Designing a minibinder against leucine-rich repeat-containing protein 7

Target, from leucine-rich repeat-containing protein 7 isoform X11 (Amniota): MQCLEMTTKRKIIGRLVPCRCFRGEEEIISVLDYSHCSLQQVPKEVFNFERTLEELYLDANQIEELPKQLFNCQALRKLSIPDNDLSNLPTTIASLVNLKELDISKNGVQEFPENIKCCKCLTIIEASVNPISKLPDGFTQLLNLTQLYLNDAFLEFLPANFGRLAKLRILELRENHLKTLPNI

Starting binder: FKNVELKIVVDKDDVEAVLPYFFSKKIVKKLMKKINKEPDDTYFVIKRAKSGKVGLFAYNKNGEEKQVEV

Predicted structure:
Amino acid sequence: MQCLEMTTKRKIIGRLVPCRCFRGEEEIISVLDYSHCSLQQVPKEVFNFERTLEELYLDANQIEELPKQLFNCQALRKLSIPDNDLSNLPTTIASLVNLKELDISKNGVQEFPENIKCCKCLTIIEASVNPISKLPDGFTQLLNLTQLYLNDAFLEFLPANFGRLAKLRILELRENHLKTLPNI
Amino acid sequence: FKNVELKIVVDKDDVEAVLPYFFSKKIVKKLMKKINKEPDDTYFVIKRAKSGKVGLFAYNKNGEEKQVEV
Repeated sequence: MQCLEMTTKRKIIGRLVPCRCFRGEEEIISVLDYSHCSLQQVPKEVFNFERTLEELYLDANQIEELPKQLFNCQALRKLSIPDNDLSNLPTTIASLVNLKELDISKNGVQEFPENIKCCKCLTIIEASVNPISKLPDGFTQLLNLTQLYLNDAFLEFLPANFGRLAKLRILELRENHLKTLPNI
Repeated sequence: FKNVELKIVVDKDDVEAVLPYFFSKKIVKKLMKKINKEPDDTYFVIKRAKSGKVGLFAYNKNGEEKQVEV
């Protein structure tokens, strides 16, 4: 087992597994923080922790694409990538079945994929400051969603089945261009 | 207005698109008459209490709140 360290521009948070039924204590990496690291790509070392990584912070970098290997990190509960250069969310995001919090604010993301509906554990989505003009129908199947931030998103319509989001507590829709649906 | 379980924040220009999810057409029509008198930089919050009661609140640029009633 090894605890990976990078330059002073990132943080690694590990925890000891308390079970002593095998070869002793080992450090489990569950949180990686690469905020403000001038990254253009998700660091490949992230993929060494795909079994145990629960939270990944990539705040304020220049990342343009999320590699497919990131979505092997199925223990992820929080993925934070605000203030980057993303243009899309890959459909492989559907594999993050434990994801509770997603922050993609301040990117160039144009849409959520329809299969975002597979991320059933999502409770918080921060997607403000992206050119998202509409939400897919699958978005209304995120029945655990409690907070949705879509400020400055060029949003034109709310989905017709928006009322399905019965657990929603906060919805922010400032700086949009919303139009009334005909039969609402 | 107590025990708020849902808040929806929206600008003046967009509020009419959101109101039908919470209010009848008749009430929306009455609310829009009052909304249209507010300054253009007013934003609105729709609040639903745990009791099911729904209210509309206007906020000026200084963050001062007032309830919009019909």

Nothing here is measured in a laboratory: all structures and effects on binding are a model's predictions.

1. Problem: Tyr43, on the binder's second strand, rests against target Arg174. How does Y43L compare with the starting binder, the first incumbent? Solution: The predicted loss is large. The model cannot place this binder reliably, so its new contacts are unknown. A flat aromatic ring may support the arginine in a way leucine cannot.

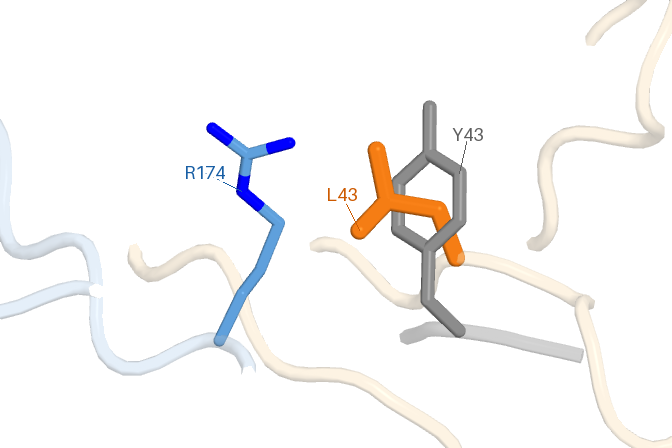
Y43L beside target Arg174, with the old side chain gray, the new one orange and the target blue. Here and below, any dashes link polar atoms that lie close in one sampled model; the discussion ignores those that don't recur across predictions.

2. Problem: Binder Ser51 and Val68 lie in loops, neither in lasting contact with the target. What does S51N+V68L do? Solution: The modelled interface deteriorates sharply. Neither new residue engages the target, so contacts do not explain the result.

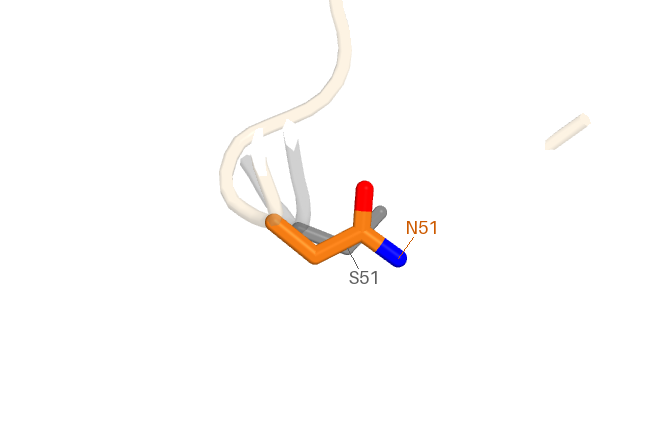
S51N, with no target residue near enough to draw.

3. Problem: Asp14, in the binder's first helix, touches target His177 and Leu178 and hydrogen-bonds to the latter's backbone. What follows from D14M? Solution: A large predicted loss. Methionine lies against target Leu178, Thr180 and Leu181, but the hydrogen bond is gone. Binder Ile8, Val18 and Tyr21 find new partners near the target's C-terminus, while binder Leu6, Ile8 and Ala17 lose target Leu168, Leu171 and Leu178, respectively. Trading a polar anchor for a long hydrophobic chain seems to shift the binder.

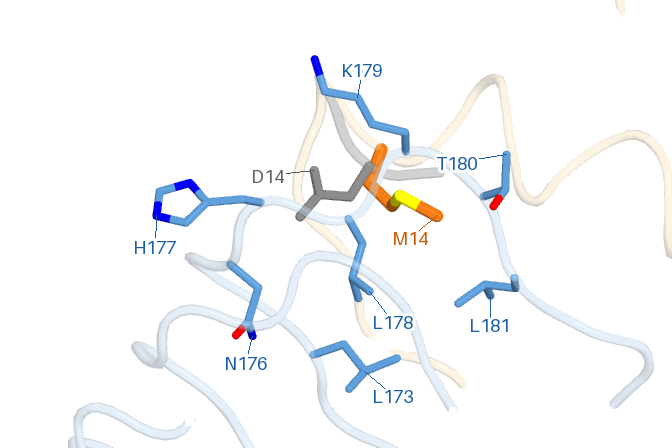
D14M with target Leu173 and Asn176 through Leu181.

4. Problem: Binder Thr42, in a loop, and Lys47, on the second strand, have no consistent target partners. How does T42S+K47Y fare? Solution: The modelled interface improves greatly, and this design becomes the incumbent. Neither new residue holds the target, but binder Val18 now meets target Leu173, and binder Tyr21 touches target Ala160 and hydrogen-bonds to the Leu158 backbone. Either substitution, or both, may indirectly seat the first helix better.

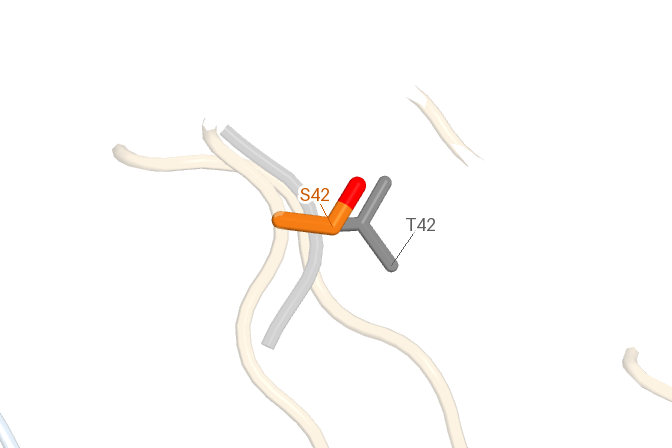
T42S, with no target residue in drawing range.

5. Problem: Val10, on the binder's first strand, grazes target Leu173 and Arg174. What happens with V10L? Solution: The predicted loss is large. Leucine does settle against target Leu173, but binder Asp14 loses target His177, and binder Tyr21 loses target Ala160 and Gly163. The extra bulk probably gains a local contact at the cost of displacing the helix.

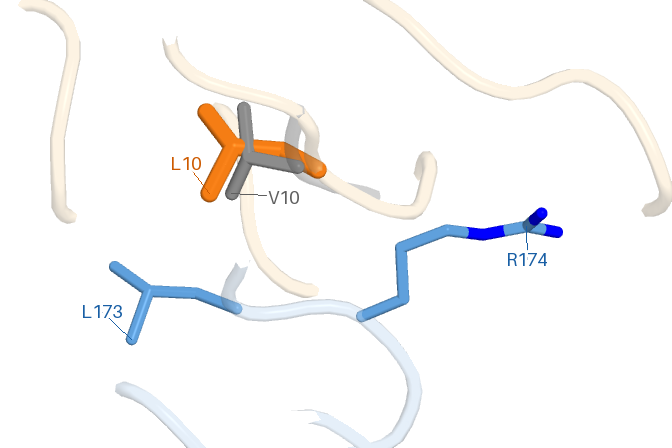
V10L beside target Leu173 and Arg174.

6. Problem: Binder Phe1 has no regular target contact. Binder Asp11, on the first strand, forms a salt bridge with target Arg174 and hydrogen-bonds to the backbone of Glu175, close to that residue's like charge. What does F1A+D11G bring? Solution: The modelled interface deteriorates. Glycine only brushes target Leu173 and Arg174. Binder Val10 gains target Leu173, and binder Asp14 exchanges target His177 for Asn176. Losing the salt bridge and hydrogen bond is the likelier cause, although F1A is not tested separately.

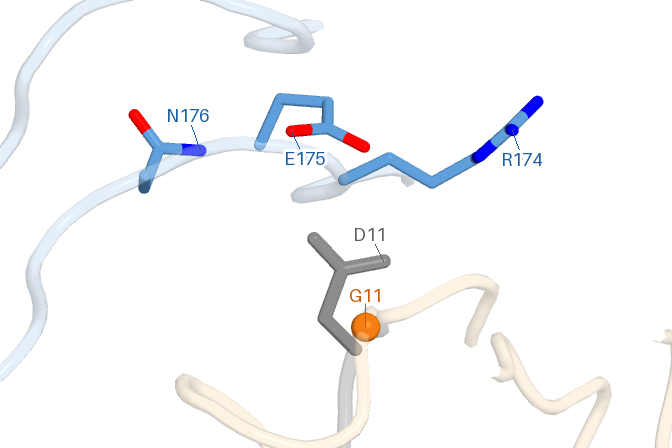
D11G with target Arg174, Glu175 and Asn176.

7. Problem: Leu6, on the binder's first strand, lies against target Leu168 and Arg169. What is the effect of L6E? Solution: A large predicted loss results. Glutamate hardly reaches target Arg169, despite their opposite charges. Binder Ala17 loses target Lys179, and binder Tyr21 loses its hydrogen bonds to target Leu158 and Pro159. Hydrophobic packing appears to matter more here than charge pairing.

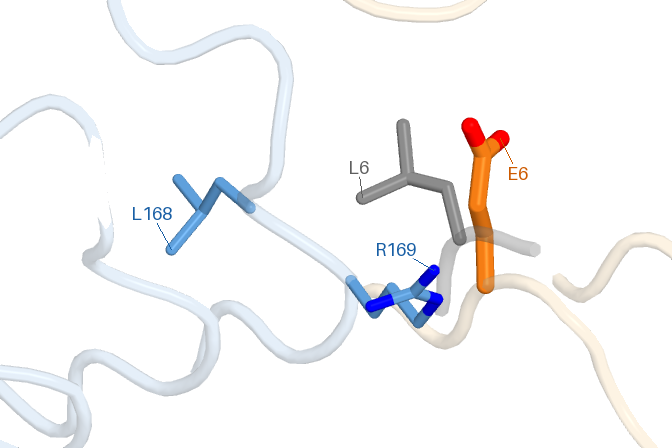
L6E beside target Leu168 and Arg169.

8. Problem: L6N puts a neutral amide in place of the same binder leucine, next to target Leu168 and Arg169. How does it compare with the incumbent? Solution: The modelled interface deteriorates greatly. Asparagine skims both residues, and binder Tyr21 loses target Ala160 and Gly163. Since a neutral replacement also suffers, the missing nonpolar surface is a likely shared cause.

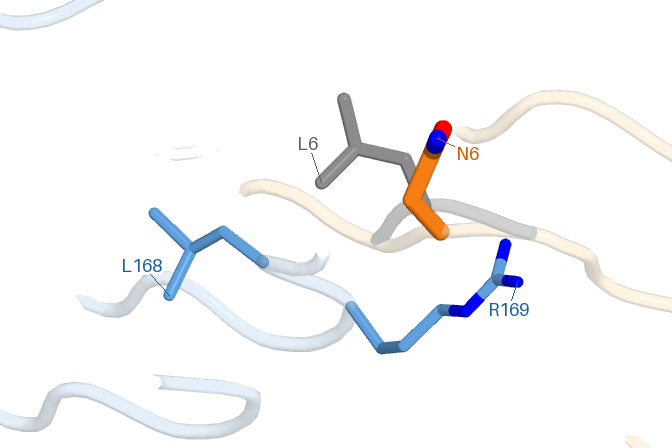
L6N beside target Leu168 and Arg169.

9. Problem: Binder Val68 sits in a loop without a steady target partner. What does V68I do? Solution: It gives a predicted gain and joins T42S+K47Y in the incumbent. Isoleucine has no steady partner either, so contacts offer no explanation. It keeps valine's beta branch, which may suit the local fold; leucine lacks that branch, though design 2 also carries S51N.

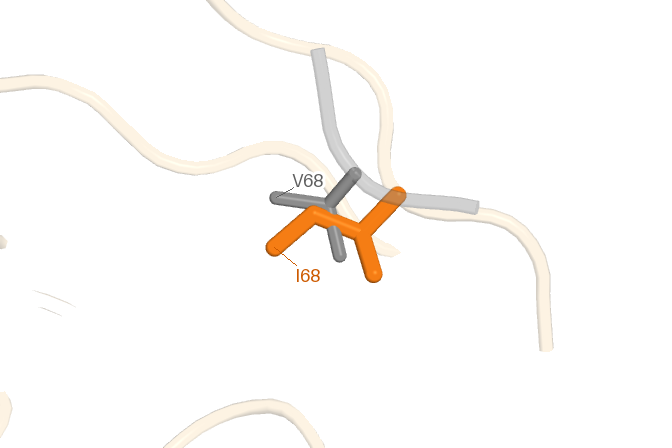
V68I, with no target residue close enough to show.

10. Problem: In the binder's first helix, Ala17 touches target Leu178, Lys179 and Thr180. Binder Tyr21 rests on target Leu158, Ala160, Phe162 and Gly163 and hydrogen-bonds to the backbone at Leu158 and Pro159. What comes of A17P+Y21R? Solution: The predicted loss is large. Proline keeps only target Leu178 and Lys179. Arginine hydrogen-bonds to the target backbone at Pro159 and Ala160 and touches Leu181, but the ring's packing is gone. Binder Asp14 also loses target His177. Helix distortion by proline and loss of the aromatic ring could each contribute.

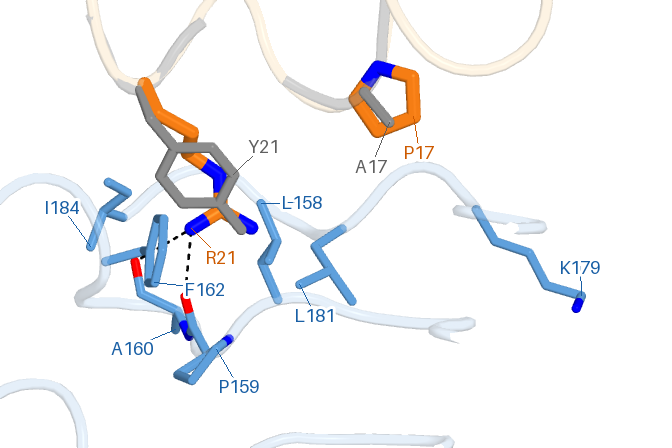
A17P+Y21R with target residues including Leu158, Pro159, Ala160, Phe162, Lys179 and Leu181.

11. Problem: Glu5, on the binder's first strand, brushes target Leu168 and Arg169, while binder Val18 sits against target Leu173. How does E5K+V18A fare? Solution: The modelled interface deteriorates severely, with no dependable placement of the binder. Alanine may leave a hydrophobic gap, and lysine may repel target Arg169; their effects cannot be separated.

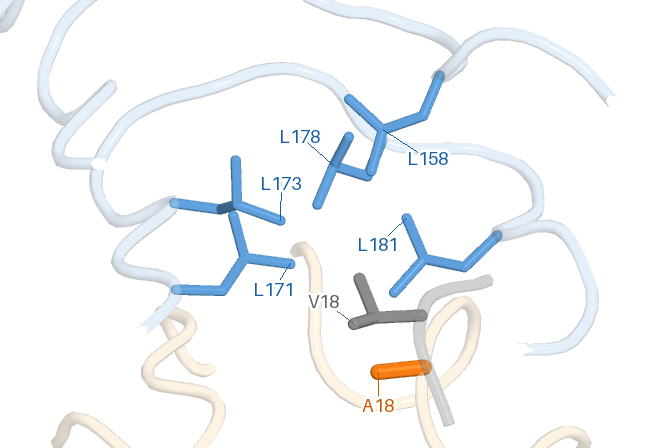
V18A with target Leu158, Leu171, Leu173, Leu178 and Leu181.

12. Problem: Binder Lys7 pairs backbone to backbone with target Arg169 and Leu171. Binder Asp14 touches target His177 and Leu178 and hydrogen-bonds to the Leu178 backbone. What does K7E+D14S do? Solution: The modelled interface holds about level, and the incumbent stays. Glutamate preserves the pairing, and serine keeps both interactions with target Leu178, though not the His177 contact. Binder Asp13 now hydrogen-bonds to that histidine, and binder Ile8 meets target Leu171. Retaining the bonds to the target backbone plausibly explains the tolerance.

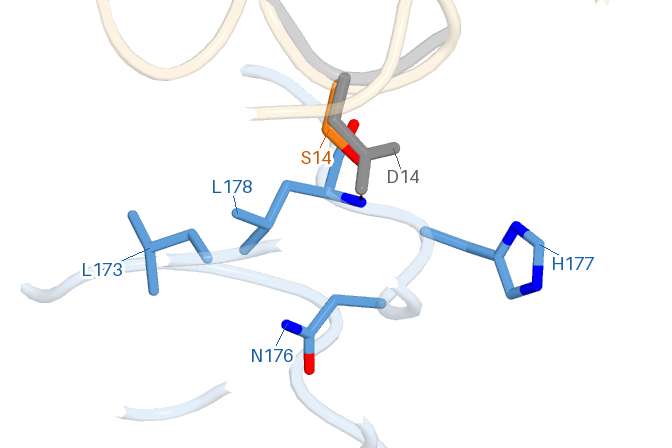
D14S with target Leu173, Asn176, His177 and Leu178.

13. Problem: In the incumbent, Leu6 leans on target Arg169. Binder Val9 pairs with the target backbone at Leu171 and Leu173 and touches Glu172 and Arg174. What follows from L6A+V9N? Solution: A large predicted loss. Asparagine retains valine's contacts, while alanine only grazes target Leu168 and Arg169. Removing leucine fits designs 7 and 8 as a cause, but asparagine's weaker strand preference may also matter.

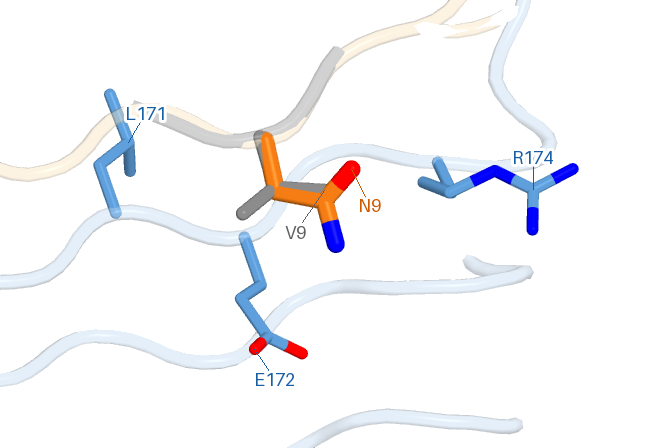
V9N with target Leu171, Glu172 and Arg174.

14. Problem: Binder Asp11 holds target Arg174 and the Glu175 backbone, and binder Asp14 holds target His177 and Leu178. What happens when D11E+D14E lengthens both acids? Solution: The modelled interface deteriorates sharply. Binder Glu11 keeps the salt bridge but loses the hydrogen bond and sits near the like charge of target Glu175. Binder Glu14 hydrogen-bonds to the target backbone from Asn176 to Leu178. Binder Lys7 gains target Ile170, while binder Tyr21 loses target Ala160. Despite the added bonds, longer side chains may fit this target loop poorly.

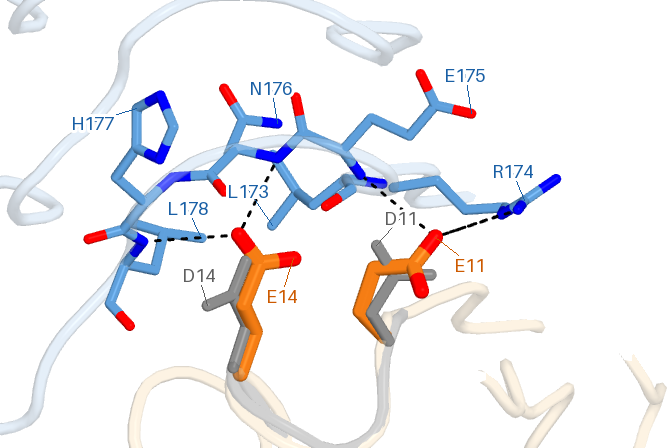
D11E+D14E with target Leu173 through Leu178.

15. Problem: Ile8, on the binder's first strand, lightly touches target Leu171, and Asp13, in its first helix, skims target Leu178. How does I8M+D13E fare? Solution: The predicted loss is large, and the complex is too uncertain for contacts to explain it. One possibility is that beta-branched isoleucine steadies the strand better than flexible methionine.

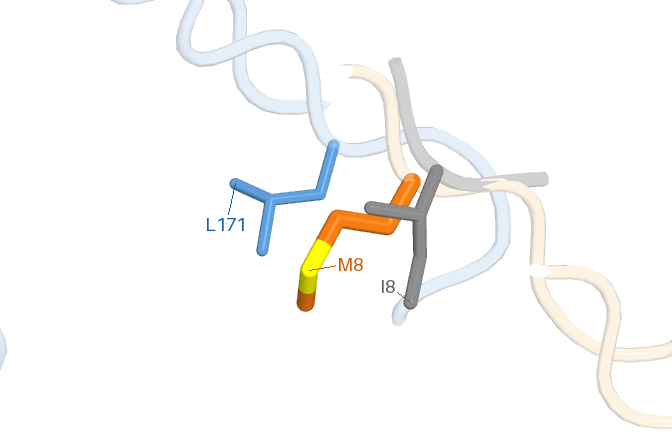
I8M beside target Leu171.

The best overall is design 9, carrying T42S+K47Y+V68I, a large predicted gain over the start: FKNVELKIVVDKDDVEAVLPYFFSKKIVKKLMKKINKEPDDSYFVIYRAKSGKVGLFAYNKNGEEKQIEV

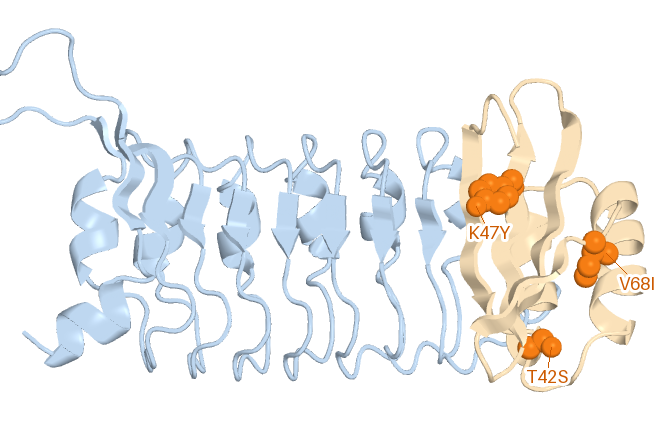
The final complex, with the target pale blue, the binder pale orange and the T42S+K47Y+V68I side chains as orange spheres.

The predictions favor a binder strand that pairs, through positions 7 and 9, with the target backbone at Arg169, Leu171 and Leu173. They favor hydrophobic leucine at binder position 6, with short, acidic Asp11 and aromatic Tyr43 both meeting target Arg174. In the binder's helix, position 14 appears to need a short hydrogen-bonding side chain for the backbone of target Leu178. Small Ala17, nonpolar Val18 and aromatic Tyr21 and Phe22 complete that binder face, the last resting on target Phe162, Leu168 and Leu171.

The predictions disfavor polar replacements at binder position 6, extra bulk at 10 and longer side chains at 14. On the weaker evidence of paired substitutions, they also disfavor changing Asp11, shrinking Val18, replacing Tyr21 or putting proline in the helix. They favor keeping the contact residues intact, together with Ser42, Tyr47 and Ile68 outside the binder's contact surface.